Side-chain substitutions in a minibinder against an organic solvent tolerance-like domain

An exposed β-strand edge poses a double chemical problem. Its backbone needs hydrogen-bond partners to replace any water that a binder displaces, while its side chains, some hydrophobic and some polar or charged, each need compatible neighbours. Here the edge belongs to an organic solvent tolerance-like N-terminal domain-containing protein, and the binder is a 63-residue miniprotein.

Target sequence: MTRTIAATFLAATLAASAGWAQSNVDLGGISADPDAPVEVTADSLSVNREEGTAVFSGNVLIGQGELRISAAEVQVIYSEETGDITRLLASGGVTMVTETEQAEAQTADYDIDAGQLVMEGDVLLTQGASALSAGRMVVDLDTGAAQMDGRVRTVFQQDGN

Starting binder sequence: SRFEEEILRAKAEELAERFREEFAELGLDVRVDGDEVIFDFPPGEDRADLGRLARFLARELNQ

Backbone model:
């Protein structure tokens, strides 16, 4: 029994190696225009002047061109120098949708000025019938290129749909 | 303290009043709860201006 348990632990270690590959994924041009206006809808907005915080809550939807991001909560980050909104921090389970791709994660950090979207926490990227999972994904919205890391592995849907 | 809470509430009420004046045309419910200003949005299609609303509030919080 003891020898068998030790061998089982070593086999589990070998299974982890299948997920260690880091991948750069070309999303084939996520159709996003970082110069398009950013629109937000939600059930409510809470503002705390003393803390300097603004948070959208309840069925939050962010839209910019073809890009749609949904979340339970989105905190607004702004430039103290210009007053412009520069960043959106989404949490409570996040879904990103474009014309051709979908992604899920626990959180997302959208840097509007840089055109960069970082998704973290149980990331699942779906492209047609194929899917990839990872701990983190960084998307360049100007080019549609994505970098996934953190135990990247392929997850395929069966053809029977 | 009670005095700190009253000051924070007064600041929140001042912000809420500025908002009601500036965005009267939006028909939003604006209320104060403790030191927070809360904006409840009516159901439907008039949510298109939330980005404008958030940008205005971001400027107010920096003053």
């Amino acid at each position: 029994m003891t020898r068998t348990i030790a061998a089982t632990f070593l086999a589990a270690t070998l299974a982890a190696s299948a997920g260690w590959a880091q991948s750069n994924v070309d999303l084939g041009g996520i159709s996003a225009d970082p110069d398009a206006p950013v629109e937000v809808t939600a059930d409510s907005l809470s503002v705390n002047r003393e803390e300097g915080t603004a948070v959208f809550s309840g069925n939050v939807l962010i839209g910019q061109g073809e890009l749609r991001i949904s979340a339970a909560e989105v905190q607004v980050i702004y430039s103290e120098e210009t007053g412009d909104i520069t960043r959106l921090l989404a949490s409570g389970g996040v879904t990103m949708v474009t014309e051709t791709e979908q992604a899920e994660a626990q959180t997302a950090d959208y840097d509007i000025d840089a055109g960069q979207l970082v998704m973290e926490g149980d990331v699942l990227l779906t492209q047609g019938a194929s899917a990839l999972s990872a701990g983190r994904m960084v998307v360049d919205l100007d080019t549609g290129a994505a970098q996934m890391d953190g135990r990247v592995r392929t997850v395929f849907q069966q053809d029977g749909n | 303290s009670r005095f700190e809470e009253e000051i924070l509430r007064a600041k929140a009420e001042e912000l809420a009043e500025r908002f009601r004046e500036e965005f009267a045309e939006l028909g939003l419910d604006v209320r104060v709860d403790g030191d927070e200003v809360i904006f409840d949005f009516p159901p439907g299609e008039d949510r298109a201006d939330l980005g404008r609303l958030a940008r205005f509030l971001a400027r107010e919080l920096n003053q």

All structures and binding effects described here are computed, and none has been measured in a laboratory.

At the start, V37, F39 and F41 in the binder's second strand pair with the backbone of target V47, L45 and D43, respectively. The binder's second helix covers neighbouring hydrophobic side chains, and its first helix reaches the target loop carrying R49 and E50. Each round substitutes binder residues in the parent, meaning the best design so far, and only a predicted improvement is carried forward.

Round 1. With R47→K, binding is expected to stay level with the parent. Arginine and lysine both rest against target T41 from this binder loop, suggesting that the contact has no special need for arginine's guanidinium group.

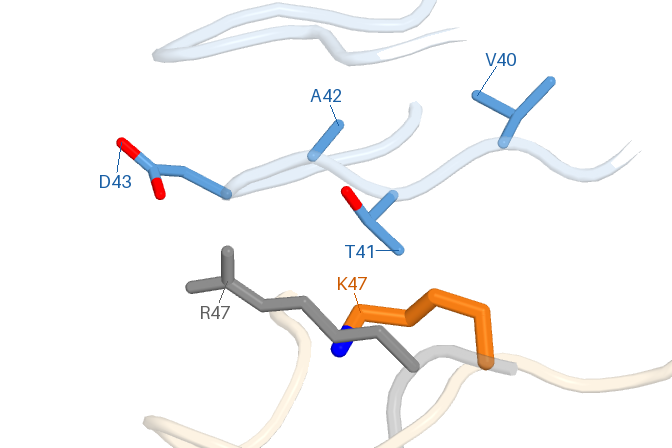
Binder R47→K near target V40, T41, A42 and D43, with the old side chain gray, the new one orange and target residues blue. Throughout, dashed lines are the polar contacts of just the one model drawn; the text counts only contacts that most of the models share.

Round 2. When L50→I is applied, the predicted hold on the target persists unchanged. Isoleucine keeps this second-helix position against target V40 and T41 and also reaches F56, while binder N62 gains a hydrogen bond to the backbone of target E80. Either aliphatic shape seems acceptable, and the added contacts bring no evident benefit.

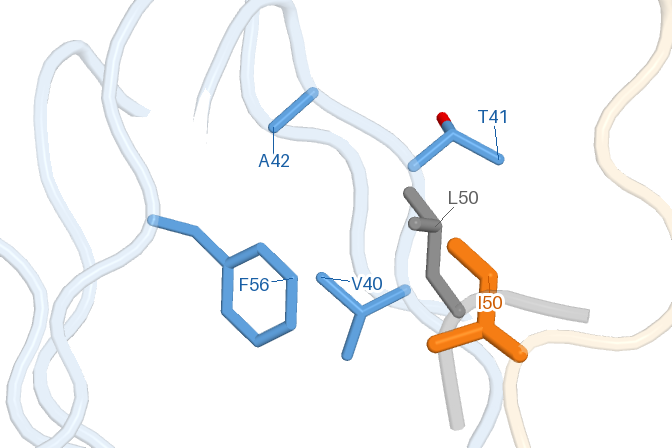
Binder L50→I beside target V40, T41, A42 and F56.

Round 3. For L53→W, computed affinity stays level. Leucine in the second helix touches target L45, whereas the bulkier tryptophan finds no lasting partner on the target. That contact appears dispensable in this parent.

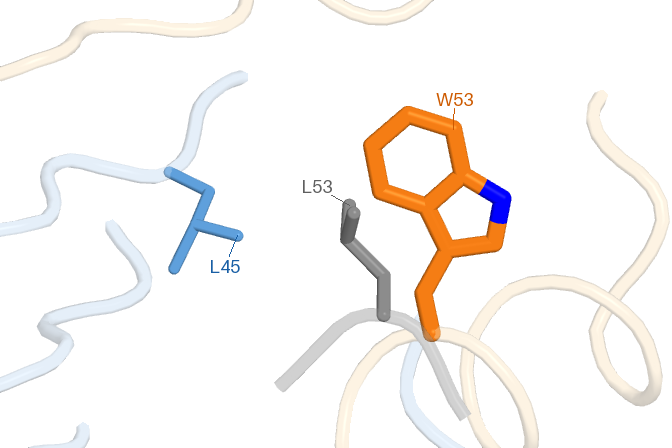
Binder L53→W with target L45.

Round 4. Predicted binding after L57→P is worse than the parent's. Leucine lies against target L45 and V47, but the proline variant cannot be placed reliably on the target. Proline lacks the amide hydrogen that a helix uses for internal bonding, so it probably distorts the second helix as well as removing hydrophobic surface.

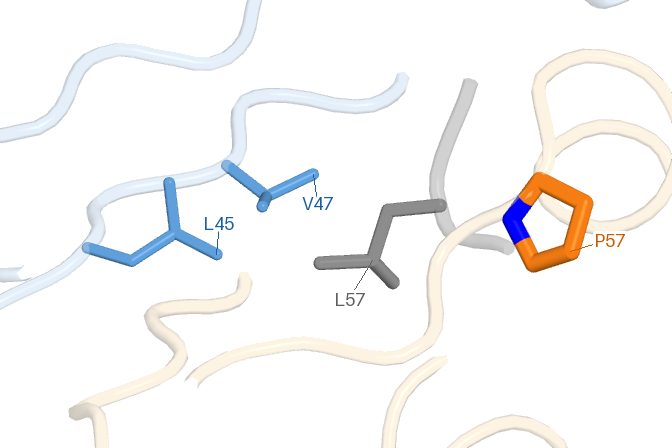
Binder L57→P, overlaid on the parent's pose, with target L45 and V47.

Round 5. Once D40→E is made, binding is expected to match the parent's. Either acid only grazes target D43 and S44 from the binder's second strand, so the extra methylene apparently reaches nothing useful.

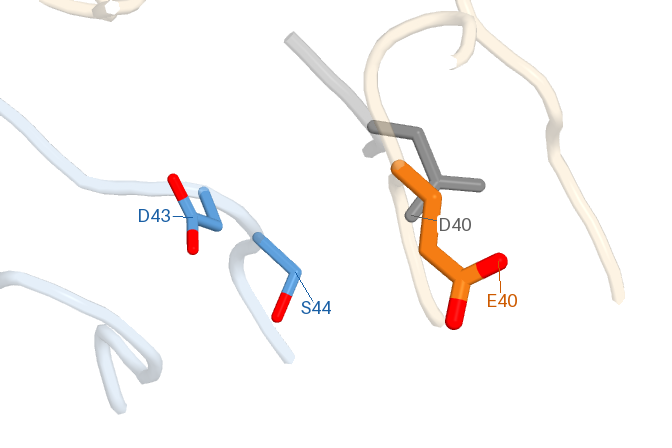
Binder D40→E near target D43 and S44.

Round 6. With D35→E applied, modelled binding strength holds steady. The loop aspartate skims target V47, N48 and R49, and glutamate skims only V47. Binder R47 and A48 gain contacts with target E39 and V40, while binder A58, L61 and N62 lose theirs with target Y78, G52 and E80. These shifts may offset one another.

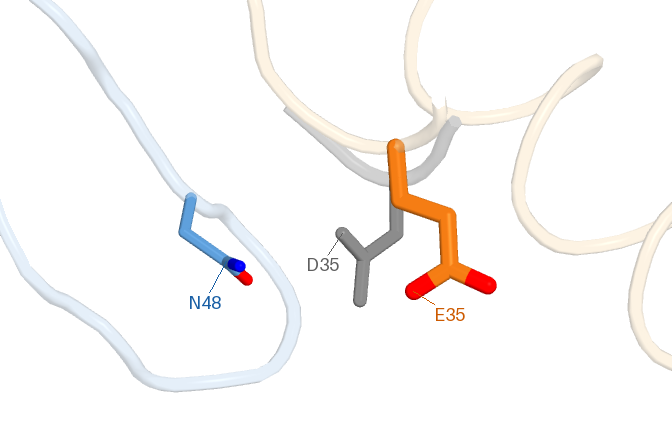
Binder D35→E with target N48.

Round 7. For I38→L together with L61→P, predicted affinity falls. In the parent, binder I38 only brushes target L45 and S46, whereas binder L61 nestles among target V47, R49, G52 and Y78. The variant has no dependable bound arrangement. A proline disrupting the end of the second helix is a plausible cause, but the two substitutions are not tested separately.

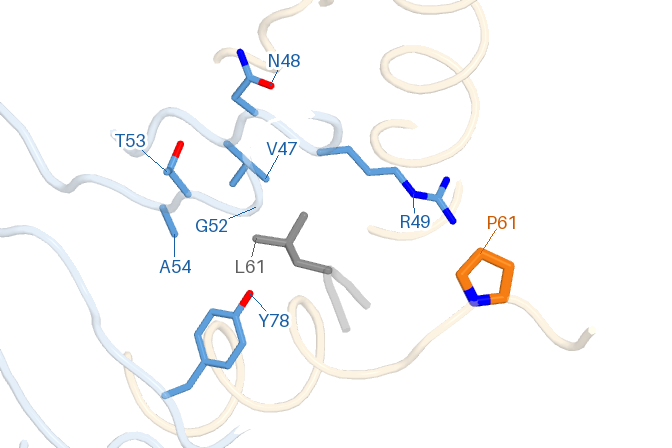
Binder L61→P, overlaid on the parent's pose, with target residues including V47, R49, G52 and Y78.

Round 8. Computed binding after N62→E is on par with the parent's. Asparagine near the binder's C-terminus leans on target E80, which glutamate hardly reaches, perhaps because like charges repel. Elsewhere, binder A48 and L50 gain backbone hydrogen bonds to target V40 and V38, and binder F41 meets target A42, but binder L61 leaves target V47.

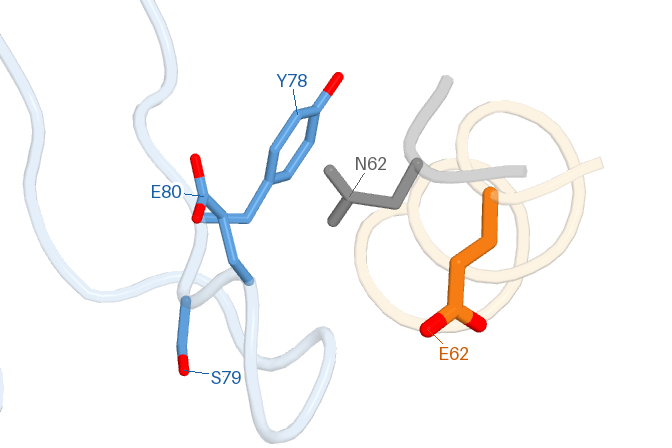
Binder N62→E beside target Y78, S79 and E80.

Round 9. With D35→N, binding is expected to remain at the parent's level. The neutral amide forms a hydrogen bond to target E50, where aspartate makes only glancing contacts nearby. Binder R47 and A48 again engage target E39 and V40, but the arginine also approaches target R68, a like charge that may cancel any gain. The starting design is still the parent.

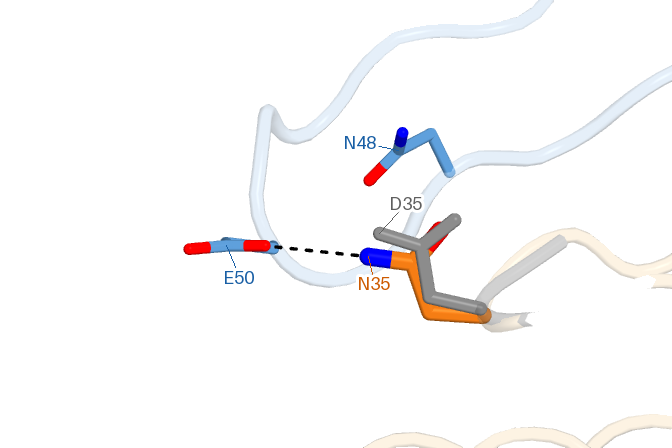
Binder D35→N near target N48 and E50.

Round 10. When A48→L is applied, binding is predicted to strengthen. Alanine scarcely reaches target E39, whereas leucine packs against target F56 and pairs its backbone with target V40. Binder R47 gains a salt bridge to target E39, and binder L50 adds a backbone hydrogen bond to target V38 and packing on target L88, although binder L61 loses target V47. The same backbone bonds appear without benefit in round 8, so the added hydrophobic packing is a likelier explanation. L48 is carried forward.

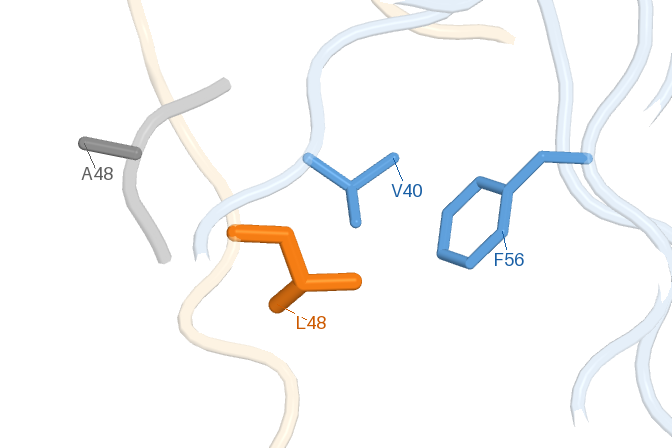
Binder A48→L with target V40 and F56, the old binder overlaid on the new pose.

Round 11. For D46→V with R47→N, modelled affinity rises. Binder position 46 goes from a faint touch on target T41 to a hydrogen bond with it involving the backbone. Binder N47 stays against target E39 but gives up the salt bridge and the T41 contact, and binder F41 loses target L45. The loop may fit the strand edge better with these two neutral residues, though neither can be credited alone. Both enter the parent.

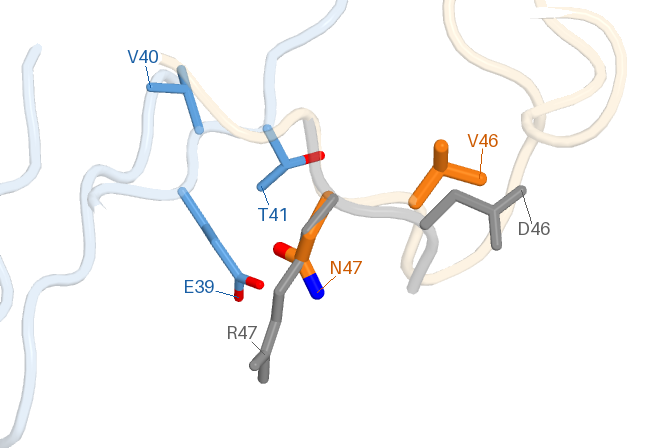
Binder D46→V and R47→N beside target E39, V40 and T41.

Round 12. Predicted binding after I38→W is comparable to the parent's. Isoleucine now rests on target S46, and tryptophan spreads across S44 as well, while binder E36 loses its hydrogen bond to target S46. Covering small polar serines with a large ring probably offers little hydrophobic reward.

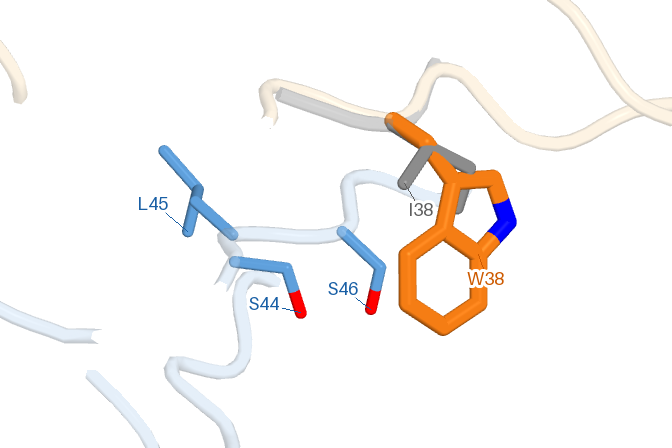
Binder I38→W with target S44, L45 and S46.

Round 13. Once F41→I is made, binding is expected to decrease sharply. Isoleucine keeps the backbone pairing with target D43 and touches A42, D43 and S44, but loses phenylalanine's contacts with target T41 and F56. The hydrogen bond between binder V46 and target T41 also disappears. The ring's reach seems both to fill a hydrophobic space and to support the adjacent binder loop.

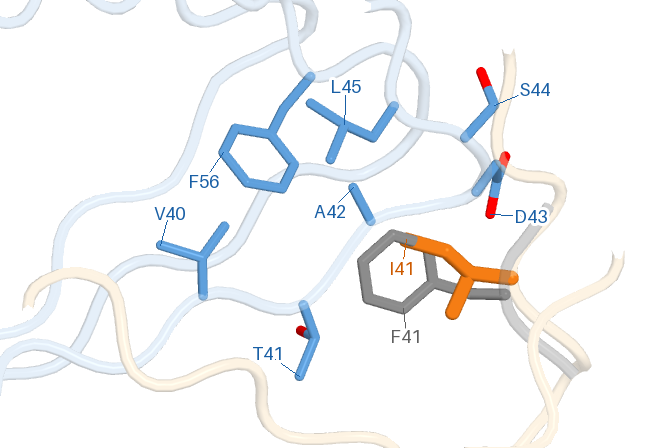
Binder F41→I with target V40 through L45 and F56.

Round 14. With F39→V applied, the predicted grip on the target tightens. Valine retains backbone pairing and side-chain contact with target L45 but no longer reaches V47, and binder F19 in the first helix now touches target L45. Valine suits β-strands, and its smaller size may let the surrounding side chains settle together. V39 joins the parent.

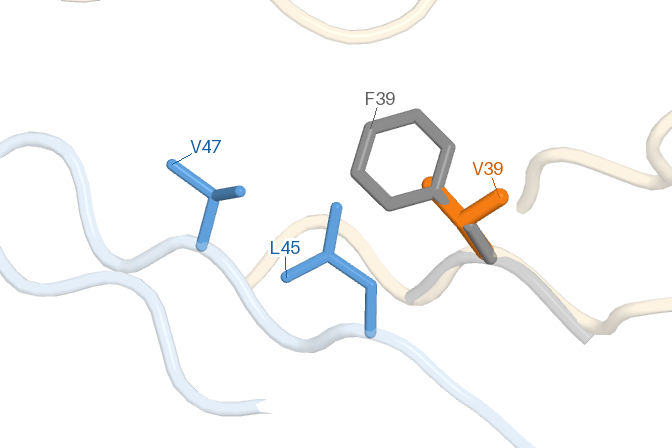
Binder F39→V beside target L45 and V47.

Round 15. For K11→L, computed affinity is essentially unchanged. Leucine keeps this first-helix position against target R49 but cannot reproduce lysine's salt bridge to target E50. The ion pair may contribute little, as is common when water competes for both charges.

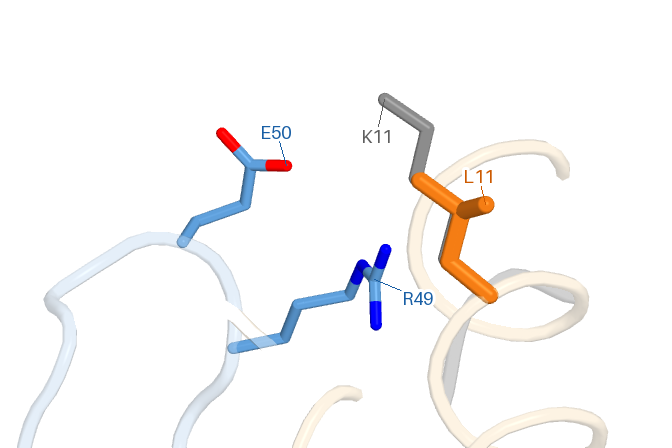
Binder K11→L near target R49 and E50.

Round 16. Modelled binding after E25→D is on par with the parent's. Neither acid makes a persistent contact with the target from this part of the first helix, which probably explains why length makes no difference.

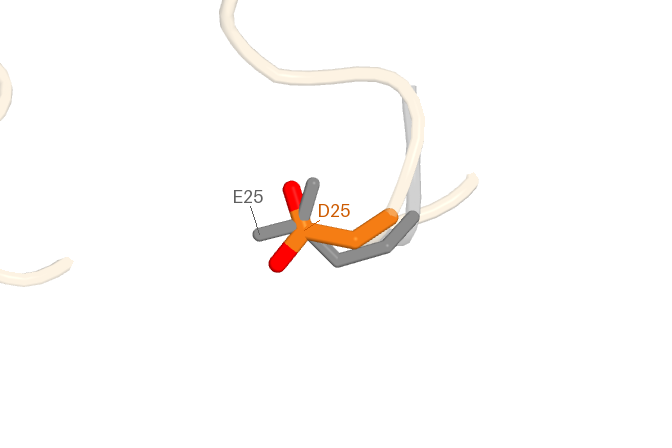
Binder E25→D, with no target residue close enough to draw.

Round 17. With K11→R and V37→A together, binding is expected to decrease. Arginine keeps the salt bridge to target E50 but loses packing on R49, while alanine preserves the backbone pairing with target V47. Farther away, binder L50, R55 and L57 lose contacts with target F56, G83 and Y78, respectively. Alanine may support the strand and the binder's core less well, shifting the second helix, but the effects of the two substitutions cannot be separated. Neither is kept.

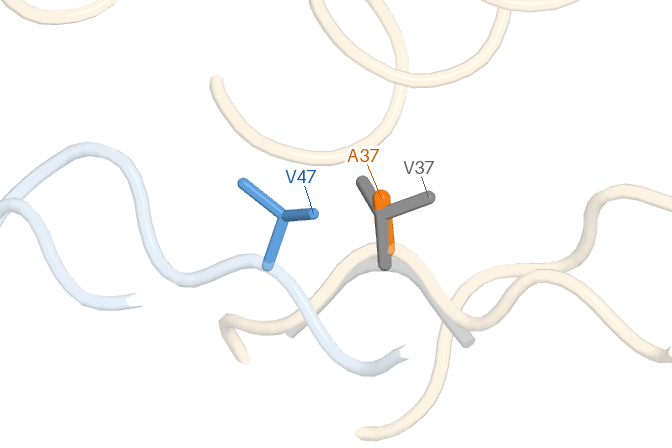
Binder V37→A with target V47.

The best design in the series comes from round 14 and carries F39→V, D46→V, R47→N and A48→L. It is predicted to bind far better than the start, and its interface is modelled with confidence.

Final binder sequence: SRFEEEILRAKAEELAERFREEFAELGLDVRVDGDEVIVDFPPGEVNLDLGRLARFLARELNQ

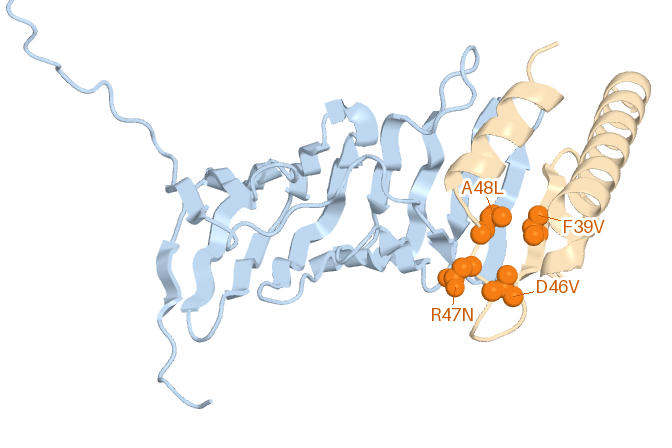
The final complex, with the target pale blue, the binder pale orange and side chains that differ from the start as orange spheres.

Against this target, the predictions favor extended backbone pairing supported by well-fitted hydrophobic side chains. Binder positions 37, 39, 41, 48 and 50 pair with target V47, L45, D43, V40 and V38. The preferred size varies along this edge: compact valine at binder 39, an aromatic ring at 41 and leucine at 48, the last two reaching target F56. Leucine or isoleucine serves at binder 50, and valine with asparagine is preferred to the charged pair at 46 and 47. In the binder's second helix, L57 lies on target V47 and Y78, and L61 on target R49 and G52.

The predictions argue against proline in that helix and against trading the ring at binder 41 for isoleucine. They also suggest caution in trimming binder V37, which is tested only in combination. Adjusting peripheral charges at binder 11, 25, 35, 40 or 62, or adding tryptophan at 38 or 53, brings no predicted gain.